Mutating a minibinder against a DUF4145 domain-containing protein

The target is a DUF4145 domain-containing protein: MKGSIWSEGRIIPGTKTGEKLEGLSDEIEAAYEEARSCFSINAFTACELVCRKILMHIGVDKGAEEGKNFISYLNYLEEKGYITPIIKEWADLIREIGNQSTHELIPPDENRTKATLMFTMELLRIIYEMQHVASKFKKNE

The starting minibinder, our first template, is: MSDEEIEELFSYYERWLASLREFANFLREEGSDKFPESIVDDFFDYFEEFLLDFAENEIRKFLEERR

Structure prediction before any mutation:
């Protein structure tokens, strides 16, 4: 009942940012849960690195090379037709949040990391969860 | 689809839209100078239209299978 109080951290913050998703591979699901955990303990740099790892896994699953940066995987997914150009516009807006925070002498902060995590979640819905949910209703006997 | 499956699909769609609205509102609140309201609104409108098309296509396929 109160086991979460006595887990890795003594007192765990409330509900994690982001939602549990369906239709993910074990690798991507583990990475997504890792990103949520990092954010919940204010490990913002780690959370953003894991989000890049998630995009790498998505990109590699769809044929991309490993070791690229966040935007490179978005460009790849758009070029292959898995996402649309408007999704890339949101990535640019998210980068502007981080740049402004840095220009205001604020280190990589909660707002940029939260935007990155929420964006990553919505991307996983577009690429995996929506198809999974749709497949549940397409079964013929 | 059964009535229950149709309700489940609409419930999923509504939860996804709510999530997108929360994300758009977060961006408006945290970057109002950097996120022009028209761009955030256009993004949300695009995804709402995308999700509506998705839901309609899945429902139409289901009805064709029930014939």
């Amino acid at each position: 009942m109160k086991g979460s109080i006595w887990s890795e951290g003594r007192i765990i913050p409330g509900t994690k940012t982001g939602e549990k998703l369906e239709g993910l591979s074990d690798e991507i699901e583990a990475a997504y849960e890792e990103a949520r955990s990092c954010f919940s303990i204010n490990a913002f740099t780690a959370c953003e690195l894991v989000c890049r790892k998630i995009l790498m896994h998505i990109g590699v699953d769809k044929g991309a090379e490993e070791g690229k940066n966040f935007i490179s995987y978005l460009n790849y997914l758009e070029e292959k037709g898995y996402i649309t150009p408007i999704i890339k516009e949101w990535a640019d807006l998210i980068r502007e949040i981080g740049n402004q925070s840095t220009h205001e002498l604020i280190p990589p902060d909660e707002n940029r990391t939260k935007a990155t995590l929420m964006f990553t979640m919505e991307l996983l819905r577009i690429i995996y969860e929506m198809q999974h949910v749709a497949s549940k209703f397409k079964k013929n006997e | 689809m059964s009535d229950e499956e149709i309700e489940e699909l609409f419930s999923y769609y509504e939860r996804w839209l709510a999530s997108l609205r929360e994300f758009a509102n977060f961006l408006r609140e945290e970057g109002s100078d950097k996120f022009p309201e028209s761009i955030v609104d256009d993004f949300f409108d695009y995804f709402e239209e995308f999700l509506l098309d998705f839901a309609e296509n899945e429902i139409r396929k289901f009805l064709e299978e029930r014939r």

All structures and binding changes here are computational predictions, not laboratory measurements.

In the model, does E8K tighten or loosen the complex? It loosens it. In the template, Glu8 of the binder's first helix rests against target Phe137. With lysine, the binder cannot be placed reliably, so the new contacts are unknown. Repulsion from nearby target Lys136 is one possible cause.

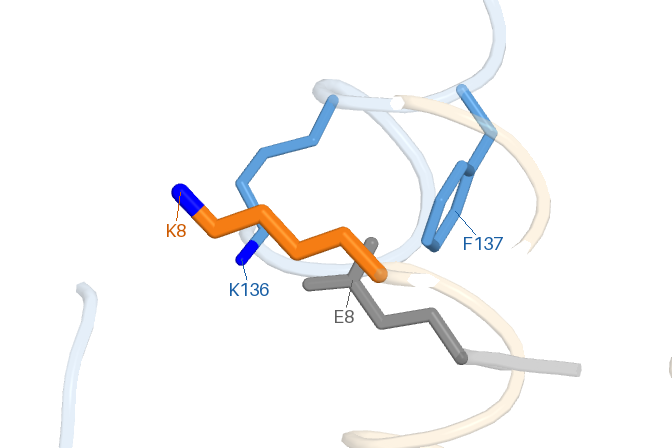
E8K, overlaid on the earlier pose, near target Lys136 and Phe137, with the old side chain gray, the new one orange and target residues blue. The close-ups each come from a single predicted structure, whose polar contacts are dashed; the text counts only contacts that most of the models share.

True or false: F43L with E58L, both in the second helix, strengthens predicted binding. True. Leu43 keeps the phenylalanine's contact with target Trp90 but leaves Ile86, while Leu58 gives up the glutamate's contact with target Ala134 and salt bridge to Lys138. Elsewhere, binder Glu8 gains a salt bridge to target Lys136, and binder Tyr12 and Trp16 switch their hydrogen bonds to target Glu22 and Glu129, respectively. That rearrangement may explain the gain, though neither mutation can be credited alone. Both enter the template.

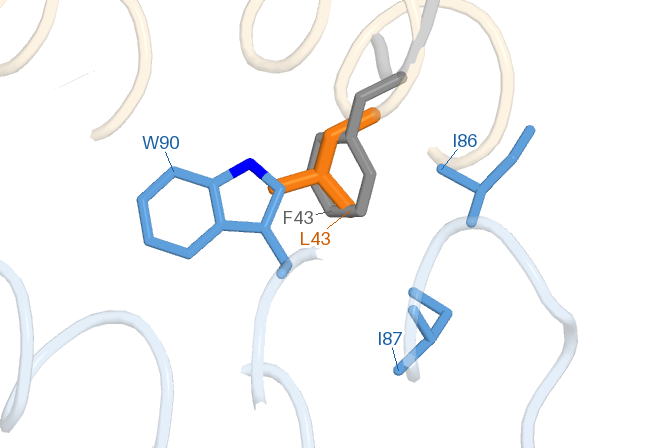
F43L beside target Ile86, Ile87 and Trp90.

Is E8M with F26D bad news for predicted binding? Yes, and the template stays. Met8 still touches target Phe137 but cannot pair with Lys136. In the first helix, Asp26 trades the ring's contacts with target Asn111, Lys114, Ala115 and Met118 for a salt bridge to Lys114. The new charge pair apparently fails to repay the combined losses.

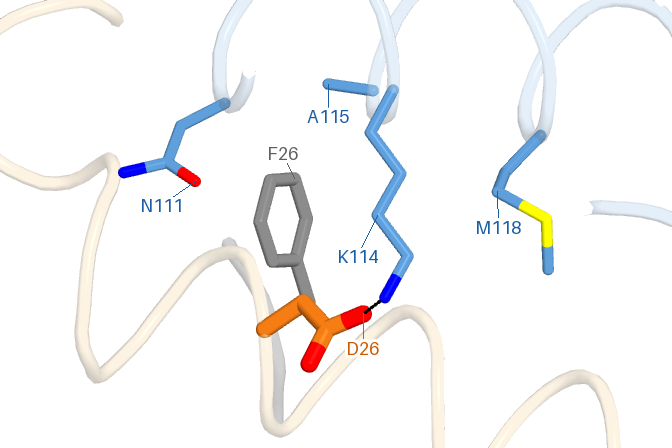
F26D with target Asn111, Lys114, Ala115 and Met118.

Suppose we introduce L20E and F23L in the first helix: what happens to predicted binding? It decreases. Leu20 only grazes target Glu122, and Glu20 puts a like charge beside it. Phe23 spans target Ala115, Met118, Phe119 and Glu122, whereas Leu23 reaches only Met118. Repulsion, lost packing or both could be responsible.

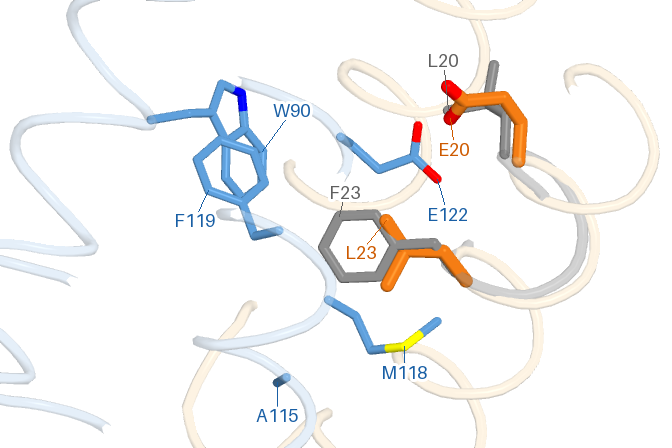
F23L and L20E among target Trp90, Ala115, Met118, Phe119 and Glu122.

Is E8N with F26E expected to enhance or reduce affinity? To reduce it. The pair removes both the acid that pairs with target Lys136 and the ring that covers target Ala115 and Met118. The modelled placement is too uncertain to show what the replacements touch.

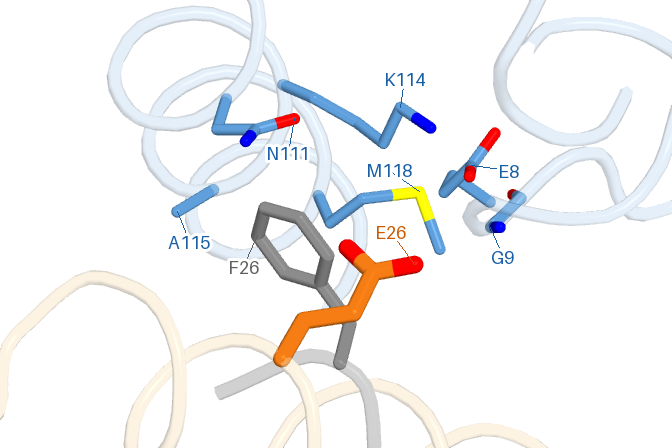
F26E near target Asn111, Lys114, Ala115 and Met118.

Does L9A with E22R, both in the first helix, reduce predicted affinity? No, affinity seems to increase. Ala9 touches target Phe137 as leucine did. Binder Glu22 only brushed target Met118, but Arg22 forms a salt bridge with target Glu19, and binder Phe54 also gains contact with target Val133. The charge pair is a plausible cause, though untested alone. Both mutations join the template.

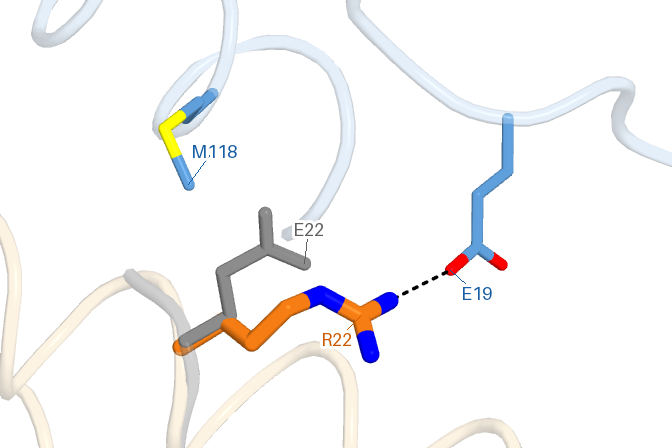
E22R with target Glu19 and Met118.

In the model, does W16M tighten or loosen the complex? It loosens it greatly. Trp16, in the first helix, lies against target Arg125, Glu129, Met130 and Val133 and hydrogen-bonds to Glu129. Methionine loses Val133 and the hydrogen bond, suggesting that the broad ring and its NH donor matter here.

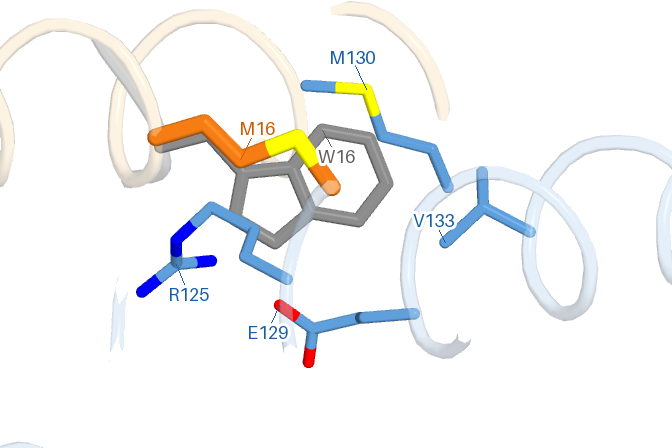
W16M against target Arg125, Glu129, Met130 and Val133.

True or false: E65D strengthens predicted binding. False; it is essentially unchanged, so the template stands. Glu65, late in the second helix, sits near the like charge of target Glu141, while the shorter aspartate has no consistent partner. Any relief may be offset as binder Phe35 and Phe47 lose contact with target Ile97 and Ile87, respectively.

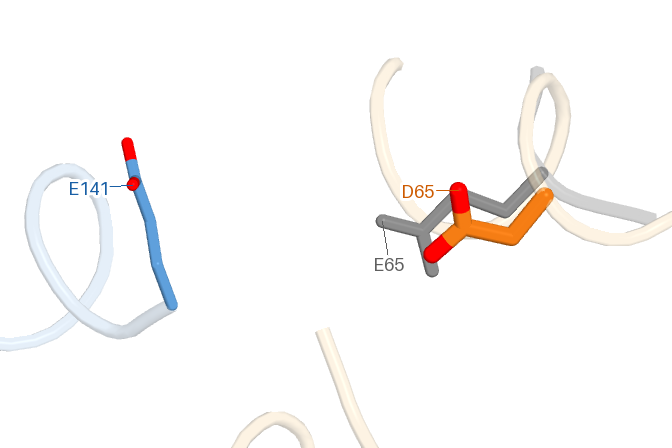
E65D near target Glu141.

Is L27W bad news for predicted binding? Yes, very bad. Leu27, in the first helix, sits against target Trp90. Tryptophan keeps that contact and adds target Ala115, while binder Glu30 gains a backbone hydrogen bond with target Asn111. These contacts do not explain the drop; perhaps the ring is too bulky for the space.

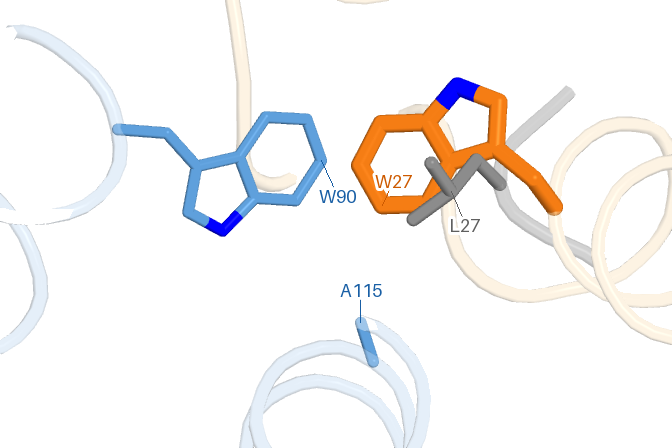
L27W beside target Trp90 and Ala115.

What happens to predicted binding if we introduce L20R and E30K? It decreases. Arg20, like leucine, only skims target Glu122 and forms no salt bridge. At the end of the first helix, Lys30 touches target Asn111 but loses the glutamate's hydrogen bond to it. That loss may matter, although the arginine could also contribute.

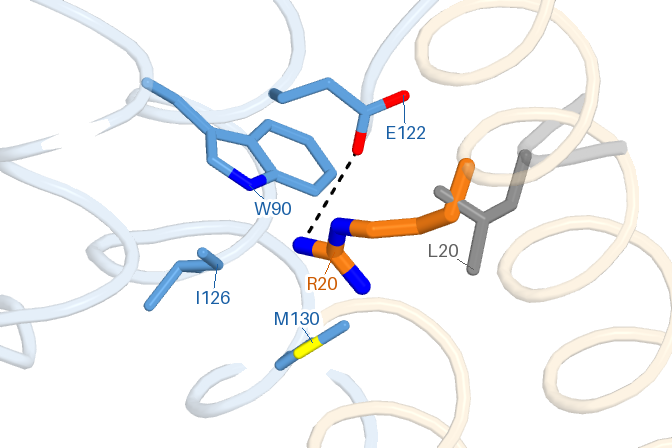
L20R among target Trp90, Glu122, Ile126 and Met130.

Is F50V with K61W, both in the second helix, expected to enhance or reduce affinity? Neither, and the template is retained. Val50 keeps the phenylalanine's contacts with target Ile126 and Met130. Trp61 lies against target Ala134, Phe137 and Lys138, where lysine made only glancing contact. Either both mutations matter little or their effects cancel.

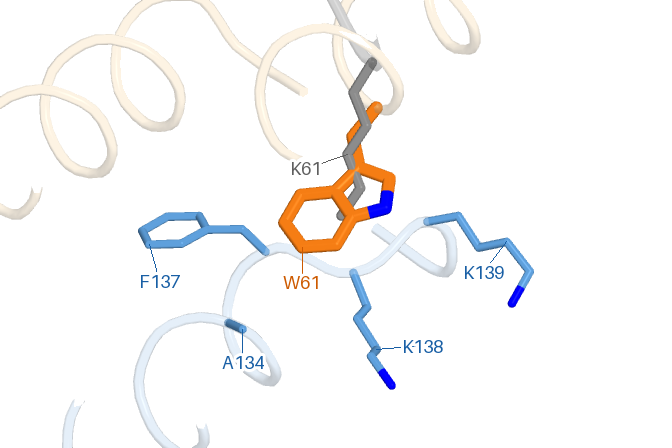
K61W with target Ala134, Phe137, Lys138 and Lys139.

Does Y12V with F54Q reduce predicted affinity? Yes, it seems to fall sharply. Tyr12, in the first helix, hydrogen-bonds to target Glu22 and Lys136 and touches Val133 and Phe137; valine merely grazes Val133. In the second helix, Phe54 covers target Val133 and Ala134, whereas glutamine only brushes Met130 and Ala134. Removing both rings probably leaves this patch poorly covered.

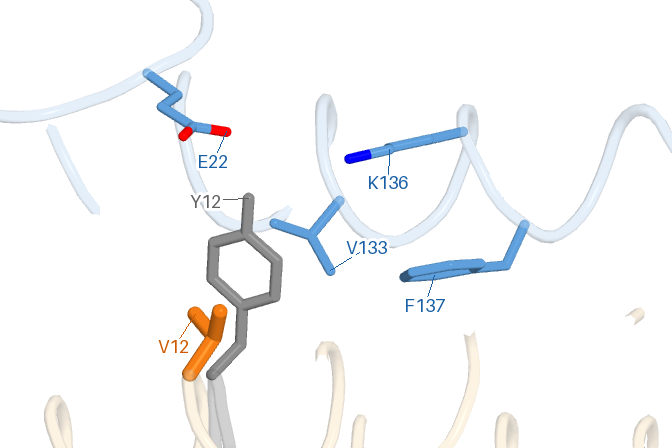
Y12V near target Glu22, Val133, Lys136 and Phe137.

In the model, does F50M tighten or loosen the complex? Neither, so the template keeps phenylalanine. Methionine meets the same target residues, Ile126 and Met130. Together with the valine result, this suggests that a nonpolar side chain need not be aromatic here.

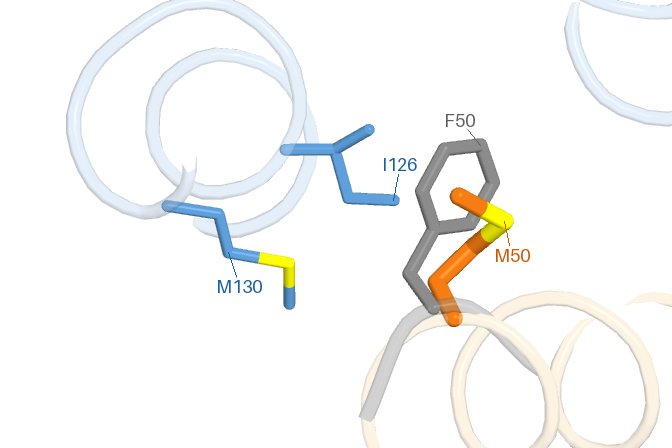
F50M against target Ile126 and Met130.

True or false: F54Q alone strengthens predicted binding. False; it gets weaker. Phenylalanine's hold on target Val133 and Ala134 disappears, and the polar amide finds no lasting partner on this nonpolar patch. The drop is smaller than when Y12V came with it, implying that the valine did harm of its own.

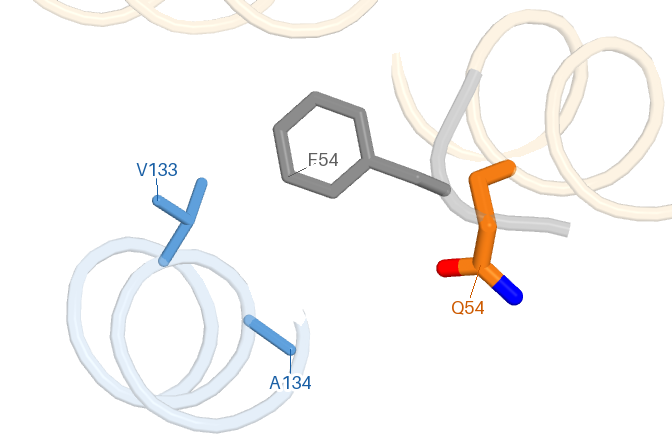
F54Q beside target Val133 and Ala134.

Is Y12R with Y46F bad news for predicted binding? It is neither good nor bad, and neither mutation is kept. Arg12 replaces tyrosine's hydrogen bonds with a salt bridge to target Glu22 and still touches Val133, but nears the like charge of Lys136. Binder Glu8 also loses its target contacts. In the second helix, Phe46 retains target Thr84, Ile87 and Ile126 but lacks the hydroxyl that bonded to the backbone of target Tyr82. The new salt bridge may balance these losses.

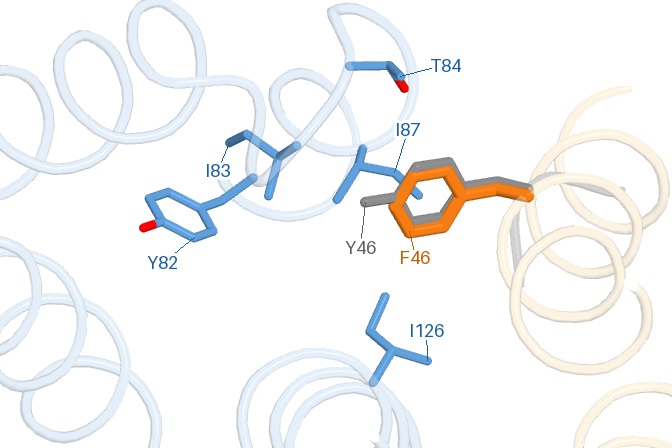
Y46F among target Tyr82, Ile83, Thr84, Ile87 and Ile126.

Suppose we introduce E30Q: what happens to predicted binding? It increases, and the mutation enters the template. Glutamine preserves the hydrogen bond to target Asn111 and also nestles against that residue. A neutral amide, able both to donate and to accept hydrogen bonds, may suit asparagine better than a charged group does.

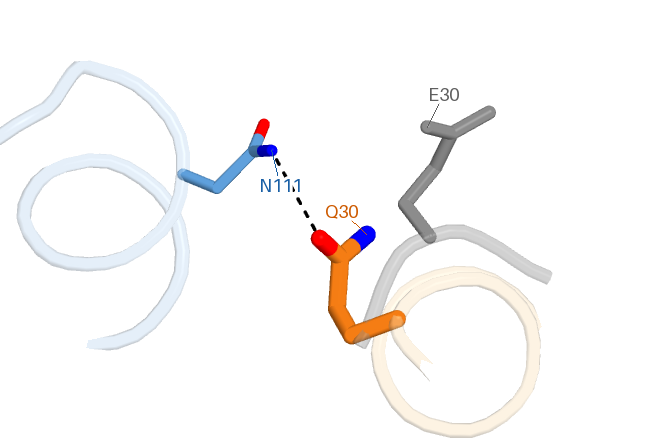
E30Q next to target Asn111.

Is W16M expected to enhance or reduce affinity in this new template? To reduce it greatly, as before. Methionine again touches target Arg125, Glu129 and Met130 but loses tryptophan's contact with Val133 and hydrogen bond to Glu129. The repeat supports a real preference for the ring in the model.

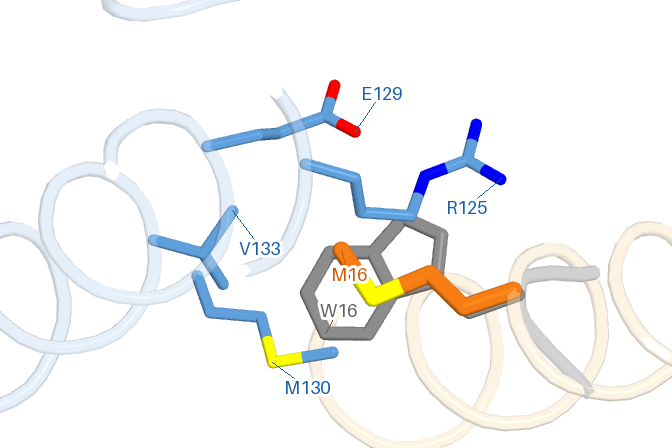
W16M in the new template, with target Arg125, Glu129, Met130 and Val133.

The best design carries L9A, E22R, E30Q, F43L and E58L, and is predicted to bind far better than the start, with a confidently modelled interface: MSDEEIEEAFSYYERWLASLRRFANFLREQGSDKFPESIVDDLFDYFEEFLLDFAENLIRKFLEERR

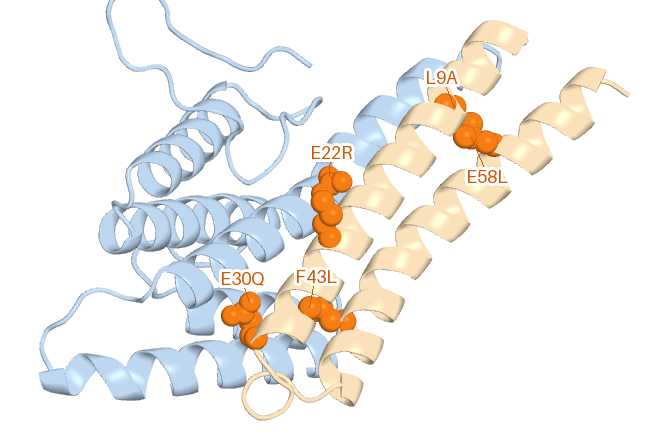
The whole final complex, with the target pale blue, the binder pale orange and side chains that differ from the start as orange spheres.

The predictions favor a nonpolar core with well-matched polar partners around it. The clearest preferences in the binder are Trp16 by target Glu129 and Val133, Phe54 over target Val133 and Ala134, and a modestly sized Leu27 against target Trp90. Rings at 23 and 26, covering target Ala115 and Met118, also look valuable, though they were only changed alongside other positions. Position 50 tolerates several nonpolar side chains.

Among the binder's polar positions, the predictions favor glutamine at 30 for target Asn111, glutamate at 8 near target Lys136, and a long side chain at 12, tyrosine or perhaps arginine, that reaches target Glu22. Arginine at 22, facing target Glu19, and leucine at 43, on target Trp90, each belong to a favorable pair. The modelled results argue against methionine at 16, tryptophan at 27, glutamine at 54, valine at 12 and lysine at 8, and less firmly against charges at 20 or acids at 26.